Biochemist: The target is cyclic pyranopterin monophosphate synthase: MSNFTHINKDNNPKMVDVSDKKTTKRTATAKATLFLGKEILSHFTNDELITKKGPVFQTAIIAGIQGVKKTSELIPMCHPLLINGVDVDIKIADSETIEVFCKVTIEGKTGVEMEALTGVNITCLTIYDMCKSISQEIVIKEVRLLEKTGGKSDIKNG

The starting design is a 91-residue minibinder: GNYKTIESQKPLFDTVLNDVDSPFVKKLVRALLKIAKKLEKKAKTKKEKEAVLKAAFKLLVKLYVGEPEFLSKITPKVMKKEIEAAIKAAQ

Predicted structure:
């Protein structure tokens, strides 16, 4: 005779309650690696990549900041946050590859890793869109969290 | 078109204006565009004009990000001085 009392039942999911967390300065930095290829990067001059759609890196930086600010509209479990700082940086890694960094800063009770990750993804998608007429070989290769800071005590369930 | 002018950056300014809720920040973004256009006209070399574009874009980003400490200190006069300093550094 089976007895349901043998089922492991110890770890039910819990809602994260942030009401007891302290407001601290929190940061997160994400990185993306984007393969563009030599043809696209041959258009790079004066710290910018220009296409017939316009200045690629400037446009992508603005879009990345917009993505950070709108993360809660796209990621259902993320709540609206008042963002204190965003730094989007685009670096040429070699003749075919760029790296995109997004650092987000908040004074708040939650981490901002999803905001940083959204920032680099939207930056990469904007670069992709603006350059896709030049090359069909664009690849967003890696998106990862590099660092997060300012988290403190673990959440305690009432 | 020519994407090495302040006028060609106007779509980026418009993007920021359309997304920002603060009337104060909107006013500063509009002031920045006017200041940058005037200083671009006064700049004499290609290198100086590029310095105006770069400085204006950096200020636009900071206004869009909206860090409280930055917003508490920033004025049209400060923005003008920062762009003028960029022109001087390009000389």
């Amino acid at each position: 005779m089976s007895n349901f009392t043998h089922i492991n039942k110890d770890n039910n999911p819990k809602m994260v309650d942030v009401s007891d967390k302290k407001t601290t300065k929190r940061t997160a930095t994400a990185k993306a690696t984007l393969f563009l290829g030599k043809e696209i990067l041959s258009h790079f001059t004066n710290d910018e990549l220009i296409t017939k759609k316009g200045p690629v890196f400037q446009t992508a930086i603005i879009a990345g900041i917009q993505g950070v600010k709108k993360t809660s509209e796209l990621i259902p479990m993320c709540h609206p946050l008042l963002i204190n700082g965003v730094d989007v940086d685009i670096k040429i890694a070699d003749s075919e590859t760029i790296e995109v960094f997004c650092k987000v800063t908040i004074e708040g009770k939650t981490g901002v890793e999803m905001e940083a990750l959204t920032g680099v993804n939207i930056t990469c998608l904007t670069i992709y869109d603006m350059c896709k007429s030049i090359s069909q070989e664009i690849v967003i290769k890696e998106v990862r969290l590099l660092e997060k800071t300012g988290g403190k005590s673990d959440i305690k369930n009432g | 078109g020519n994407y090495k002018t302040i006028e060609s950056q106007k779509p980026l300014f418009d993007t920021v204006l359309n997304d920002v809720d603060s009337p104060f920040v909107k006013k500063l973004v509009r002031a920045l565009l006017k200041i940058a256009k005037k200083l671009e006209k006064k700049a004499k070399t290609k290198k100086e004009k590029e310095a105006v574009l770069k400085a204006a874009f950096k200020l636009l980003v900071k206004l869009y990000v909206g860090e409280p400490e930055f917003l508490s200190k920033i004025t049209p006069k400060v923005m003008k001085k920062e762009i003028e300093a960029a022109i001087k550094a390009a000389q």

How does it sit?

Structural biologist: Its first and third helices lie against a target helix. Binder residues Leu12, Thr15, Val16, Phe57, Val61, Tyr64 and Val65 cover the patch around the target's Ile62 and Ile65. At the edges, binder Tyr3 rests on a target loop, while binder Asp19 and Lys54 form salt bridges with target Lys70 and Asp47. All structures here are computer models, and their binding effects are predicted rather than measured.

Biochemist: What does Lys54Arg do in the binder's third helix?

Structural biologist: It is predicted to be harmful. Arginine gives up the salt bridge to target Asp47, instead hydrogen-bonding to the target's Thr45 backbone and lying against Asn46 and Ile50. The binder shifts and its Gln9 loses a hydrogen bond to target Gln58, so keeping the charge does not preserve the geometry.

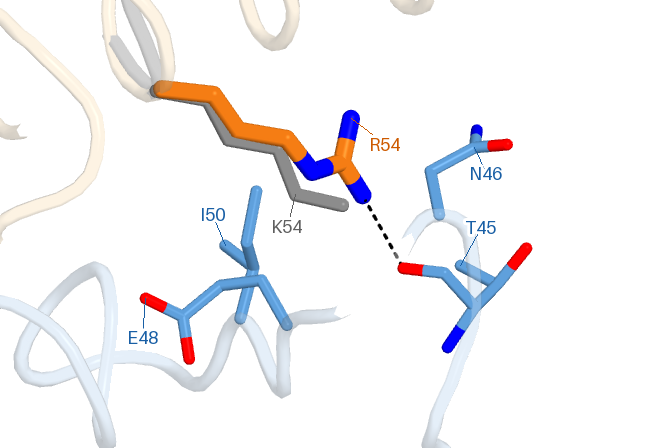
Lys54Arg near target Thr45, Asn46, Glu48 and Ile50, with the old binder laid onto the new pose, the old side chain gray, the new one orange and target residues blue. Here and below, any dashes link polar atoms that lie close in one sampled model; a bond that most other predictions lack is treated as absent in the text.

Biochemist: And Phe57Val/Tyr64Asn, in the same helix?

Structural biologist: The prediction is that this is very harmful. Phe57 covers target Gln58, Ile61 and Ile62, whereas valine meets Pro55 in a shifted pose. Tyr64 spans target Ile62, Ile65, Gln66 and Lys69, but asparagine keeps only Ile65. Losing broad aromatic surfaces probably costs packing, though the two effects cannot be separated.

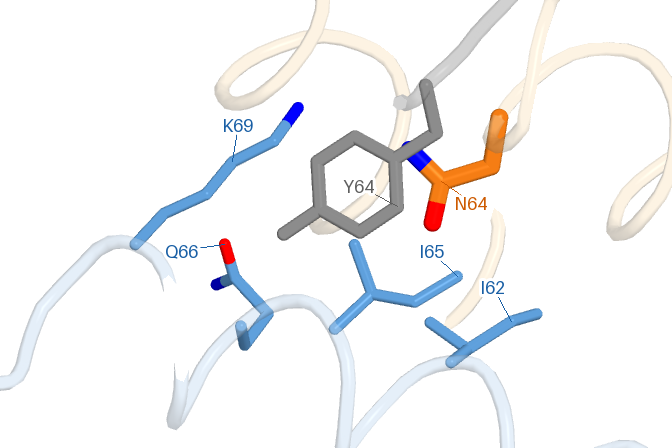
Tyr64Asn beside target Ile62, Ile65, Gln66 and Lys69.

Biochemist: What about Tyr64Phe alone?

Structural biologist: It is predicted to be harmless, with no gain, so the starting design remains the current lead. Phenylalanine keeps the same packing and the hydrogen bond from its backbone to target Lys69, suggesting that the hydroxyl is dispensable.

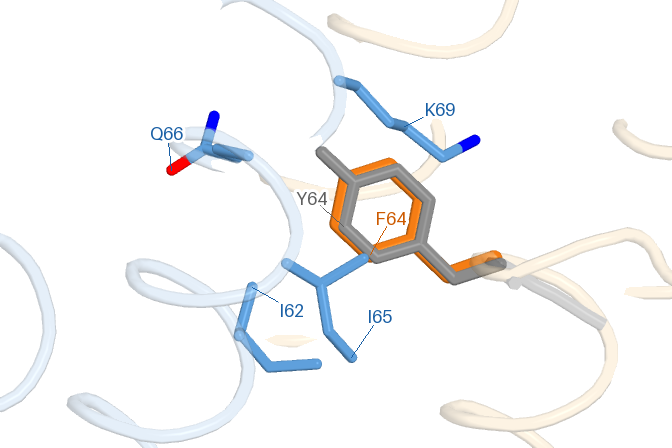
Tyr64Phe with target Ile62, Ile65, Gln66 and Lys69.

Biochemist: How does Tyr3Met/Phe57His fare?

Structural biologist: This variant is expected to be very harmful. Binder position 3 trades target Ile50, Gly54, Pro55 and a hydrogen bond to the Lys52 backbone for contact with Lys53. Histidine meets target Pro55 and Gln58 but leaves Ile61 and Ile62. A smaller, more polar ring may suit those isoleucines poorly, although either mutation could be responsible.

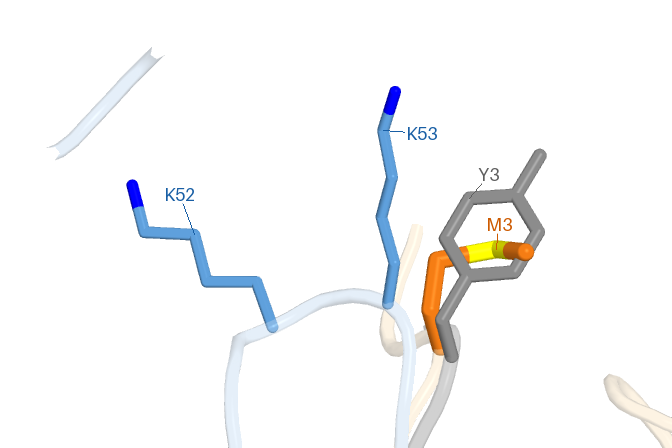
Tyr3Met near target Lys52 and Lys53, with the old binder laid onto the new pose.

Biochemist: What happens with Leu12Phe/Val65Leu?

Structural biologist: It comes out as strongly harmful in the prediction. Binder position 12 moves from target Gln58 and Thr59 to Pro55, Thr59 and Ile62. Binder position 65 keeps target Ile65 but loses the strand residues Gly85 and Val86. The pose shifts, perhaps because the original fit has little room for extra bulk.

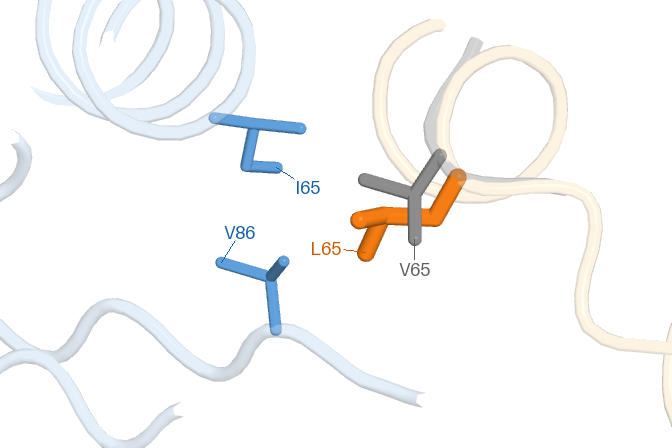
Val65Leu near target Ile65 and Val86, with the old binder laid onto the new pose.

Biochemist: And Val16Phe/Asp19Leu, in the first helix?

Structural biologist: That pair is predicted to be very harmful. In the current lead, Val16 touches target Ile62 and Asp19 pairs with target Lys70. The variant cannot be placed reliably, so its contacts are unknown. Crowding and loss of the charge pair are plausible causes.

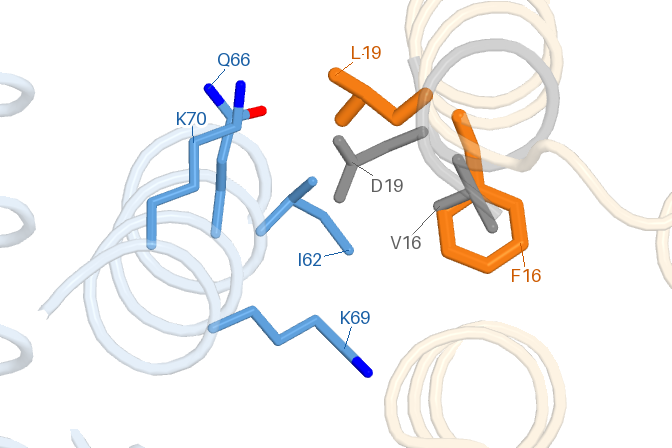
Val16Phe and Asp19Leu with target Ile62, Gln66, Lys69 and Lys70.

Biochemist: What about Glu67Asp/Ala85Lys?

Structural biologist: The predicted effect is neutral, and neither is carried forward. In a binder loop, the shorter aspartate keeps target Asn84 but loses Gly85, apparently at little cost. Binder position 85, in the fifth helix, has no lasting target contact either way.

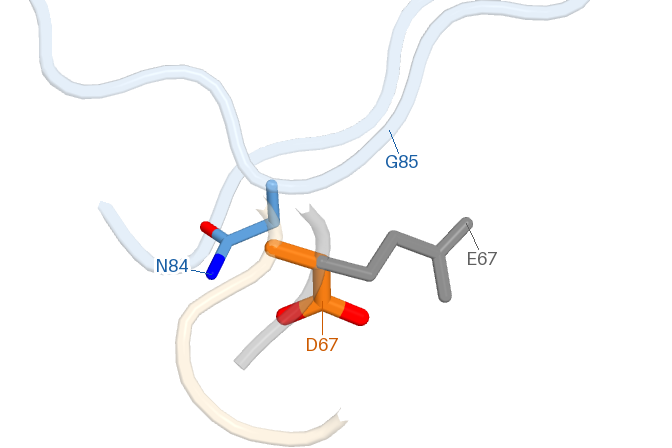
Glu67Asp beside target Asn84 and Gly85.

Biochemist: How about Leu12Asp/Glu67Leu?

Structural biologist: It is predicted to be severely harmful. Leu12 normally lies against target Gln58 and Thr59, and Glu67 against target Asn84 and Gly85, but no dependable arrangement emerges for this variant. Burying a charge at position 12 could be costly, though that is only an inference from a paired change.

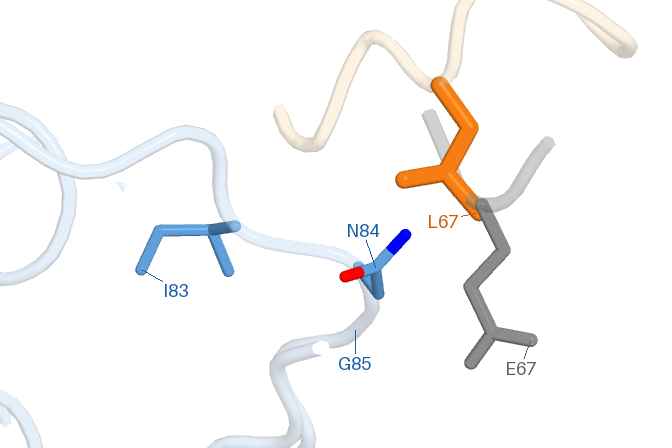
Glu67Leu with target Ile83, Asn84 and Gly85.

Biochemist: And Leu12Ala/Pro68Thr?

Structural biologist: Very harmful, by the prediction. Alanine loses target Gln58 and Thr59 and only grazes Ile62. Binder position 68, in the fourth helix, loses its faint contact with target Asn84, and the pose shifts. Leucine may fill space that alanine cannot, but replacing proline could also alter the backbone.

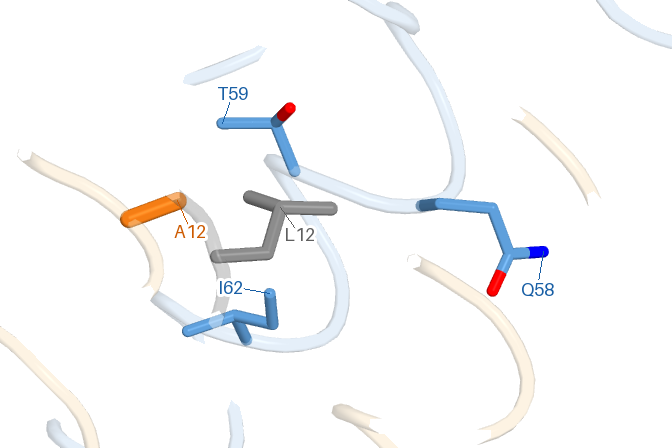
Leu12Ala near target Gln58, Thr59 and Ile62.

Biochemist: What does Tyr64His do?

Structural biologist: It is expected to be harmless, leaving the current lead in place. Histidine retains target Ile62 and Ile65 and the backbone hydrogen bond to Lys69. Packing against target Gln66 and Lys69 disappears, as does binder Val61's contact with target Ile65. A flat ring over the isoleucines may be enough here.

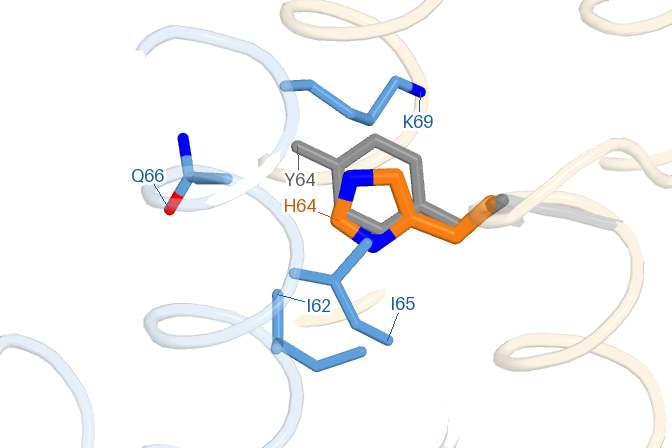
Tyr64His alongside target Ile62, Ile65, Gln66 and Lys69.

Biochemist: What about Lys4Leu/Ala55Gln?

Structural biologist: This is predicted to be helpful and becomes the current lead. In the binder's opening loop, Lys4 only brushes target Asn46, whereas leucine settles against Glu48, Ile50 and Pro55. Binder Tyr3 gives up its packing on that target loop. Binder position 55 makes no stable contact before or after, so leucine's hydrophobic fit is the likelier explanation, though it is not isolated.

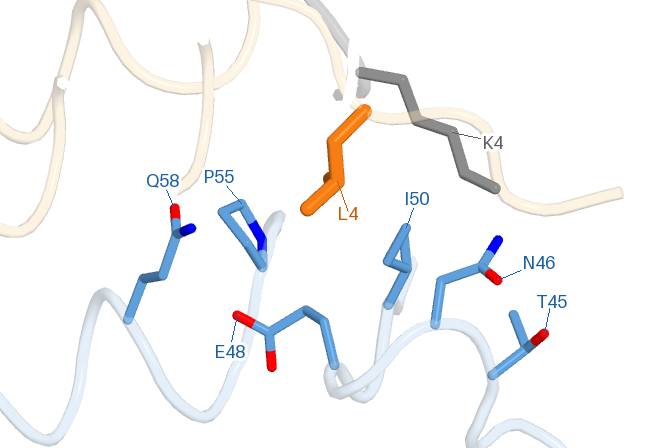
Lys4Leu among target Thr45, Asn46, Glu48, Ile50, Pro55 and Gln58.

Biochemist: And Ser8Asn on that background?

Structural biologist: The prediction is helpful again, and the mutation joins the current lead. Serine, in the first helix, scarcely reaches target Pro55, while asparagine rests against Ile50, possibly thanks to its extra length. Binder Lys54 loses its salt bridge to target Asp47, so that pair seems nonessential.

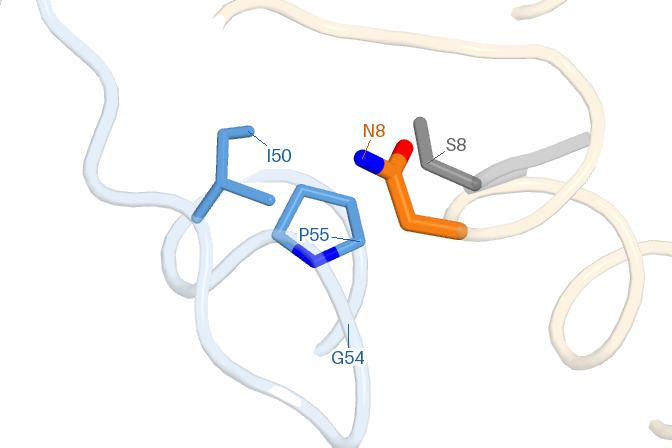
Ser8Asn near target Ile50, Gly54 and Pro55.

Biochemist: How does Asp19Ser/Phe57Leu compare?

Structural biologist: It is predicted to be very harmful. Serine loses the salt bridge to target Lys70 and only skims Gln66 and Lys69. Leucine meets target Pro55 and Gln58, leaving Ile61 and Ile62 to other binder residues as the pose shifts. Either the missing charge or the missing ring could explain it.

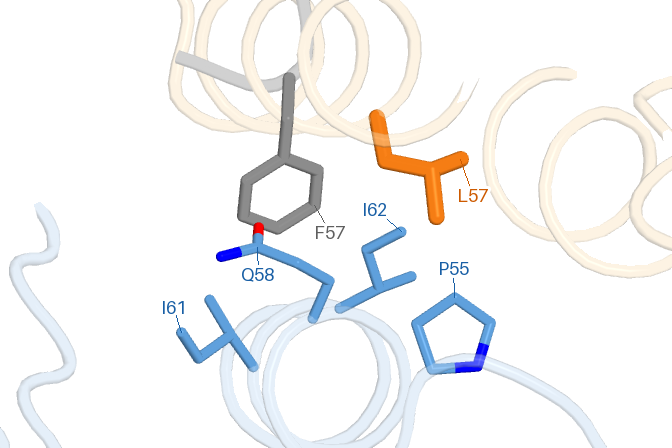
Phe57Leu with target Pro55, Gln58, Ile61 and Ile62.

Biochemist: And Asp19Leu/Lys54Glu?

Structural biologist: A strongly harmful effect is predicted. No trustworthy placement emerges, so the reasons are tentative. Leucine cannot form aspartate's salt bridge to target Lys70. Binder Lys54 only lightly touches target Asn46 and Gln58, but glutamate there might be repelled by the target loop's acidic residues.

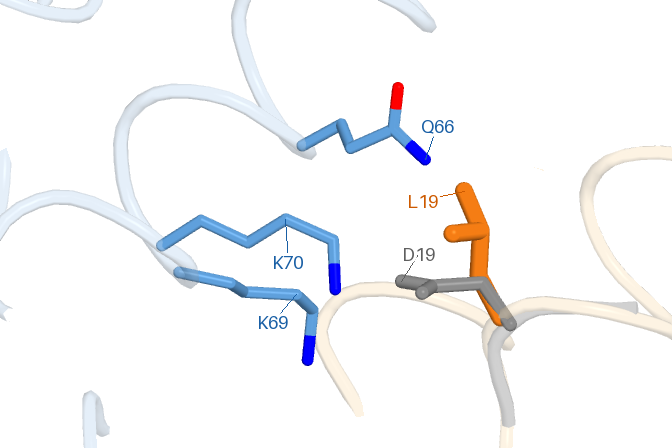
Asp19Leu near target Gln66, Lys69 and Lys70, with the variant laid onto the earlier design's pose.

Biochemist: What happens with Asn8Asp/Tyr64Ile?

Structural biologist: Together they are expected to be very harmful. Aspartate loses asparagine's contact with target Ile50. Isoleucine keeps target Ile62 and Ile65 but loses Gln66 and Lys69, including the hydrogen bond, and the binder moves. A branched side chain may replace a ring poorly, although the new charge could also contribute.

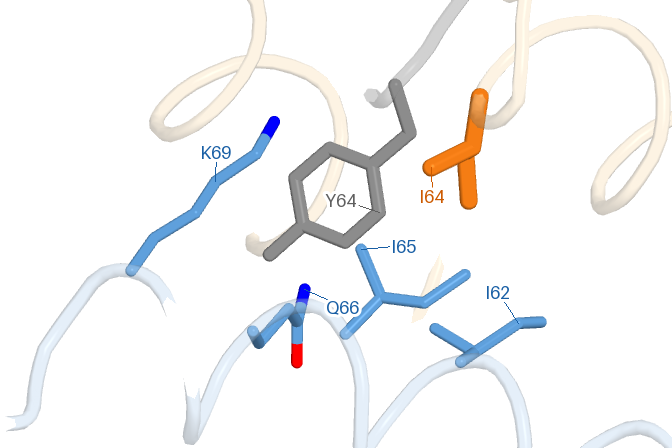
Tyr64Ile beside target Ile62, Ile65, Gln66 and Lys69.

Biochemist: What about Asn8Leu?

Structural biologist: It is predicted to be harmless but no better, so asparagine stays. Leucine exchanges packing against target Ile50 for light contact with Ile50, Gly54 and Pro55. Binder Lys54 regains its bridge to target Asp47, while binder Leu4 loses target Gln58. These changes may offset each other, and the amide appears not to be required.

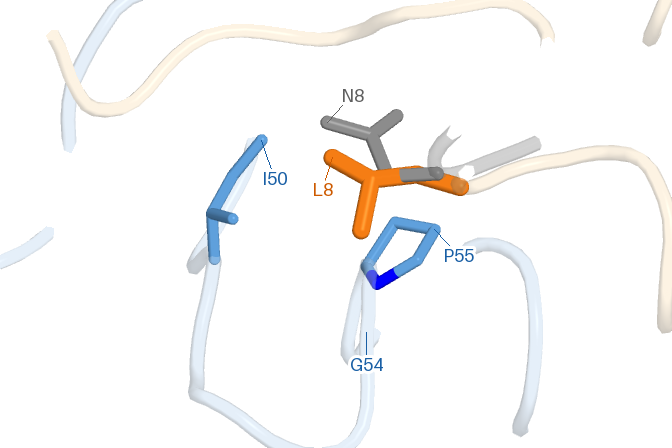
Asn8Leu with target Ile50, Gly54 and Pro55.

Biochemist: And Tyr3Met/Gln55Met?

Structural biologist: Essentially no change is predicted, and the current lead stands. Both tyrosine and methionine at binder position 3 merely graze target Ile50, and binder position 55 still lacks a steady partner. With binder Leu4 occupying the target loop, Tyr3 seems to matter little.

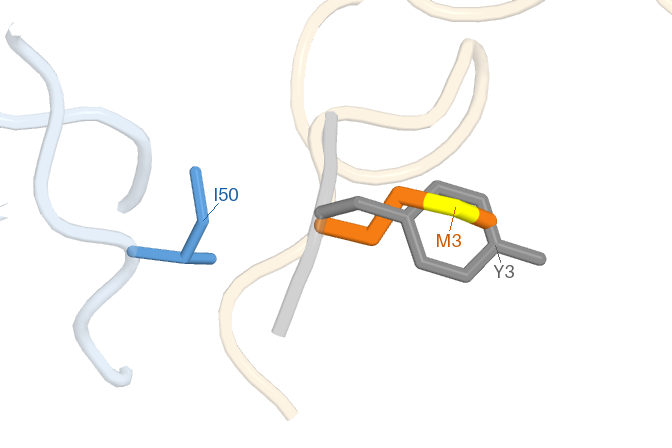
Tyr3Met beside target Ile50.

Biochemist: How does Glu50Asp/Leu53Ala fare?

Structural biologist: This third-helix pair is predicted to be helpful, and both are kept. Aspartate preserves glutamate's hydrogen bond to target Asn46, and alanine, like leucine, hardly touches target Gln58, so the local contacts do not explain the gain. Elsewhere, binder Asn2 gains hydrogen bonds to target Thr45 and the His43 backbone. The smaller side chains may let the binder's opening loop settle closer, but neither can be credited alone.

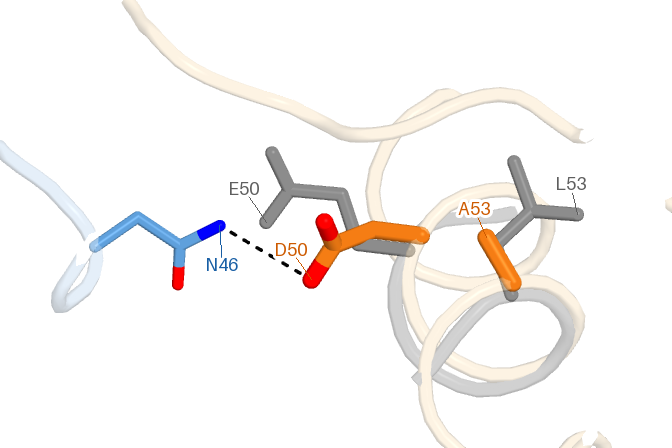
Glu50Asp and Leu53Ala with target Asn46.

Biochemist: Which design comes out best overall?

Structural biologist: The one carrying Lys4Leu/Ser8Asn/Glu50Asp/Leu53Ala/Ala55Gln, which is predicted to be far better than the start and has a confidently modelled interface. Its sequence is: GNYLTIENQKPLFDTVLNDVDSPFVKKLVRALLKIAKKLEKKAKTKKEKDAVAKQAFKLLVKLYVGEPEFLSKITPKVMKKEIEAAIKAAQ

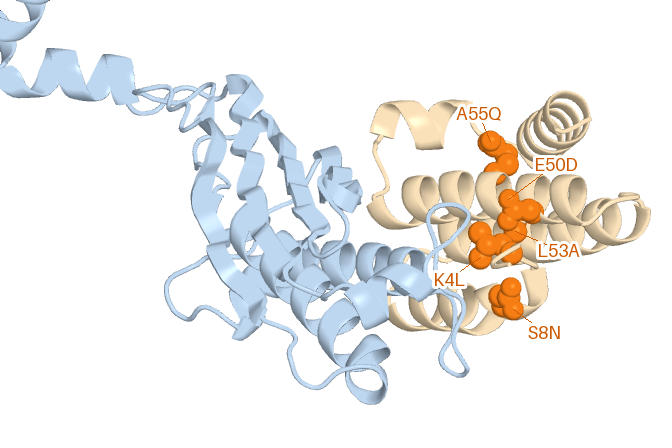
The whole final complex, with the target pale blue, the binder pale orange and side chains that differ from the start as orange spheres.

Biochemist: So what does this target want from a binder?

Structural biologist: The predictions favor a closely fitted hydrophobic face over the target's Ile61, Ile62 and Ile65. On the binder, that means leucine at 12, valines at 16, 61 and 65, phenylalanine at 57 and a ring at 64, where tyrosine, phenylalanine and histidine all serve. Beside that face, they favor binder Asp19 opposite target Lys70. Along the target loop around Ile50, they favor a binder with hydrophobic Leu4, asparagine or leucine at 8, and hydrogen bonds from Asn2, Asp50 and Lys54, with a small Ala53 nearby.

They disfavor arginine at binder position 54. They also disfavor variants that resize or charge Leu12, enlarge Val16 or Val65, replace Phe57, remove the ring at 64 or neutralize Asp19, although those warnings all rest on paired mutations.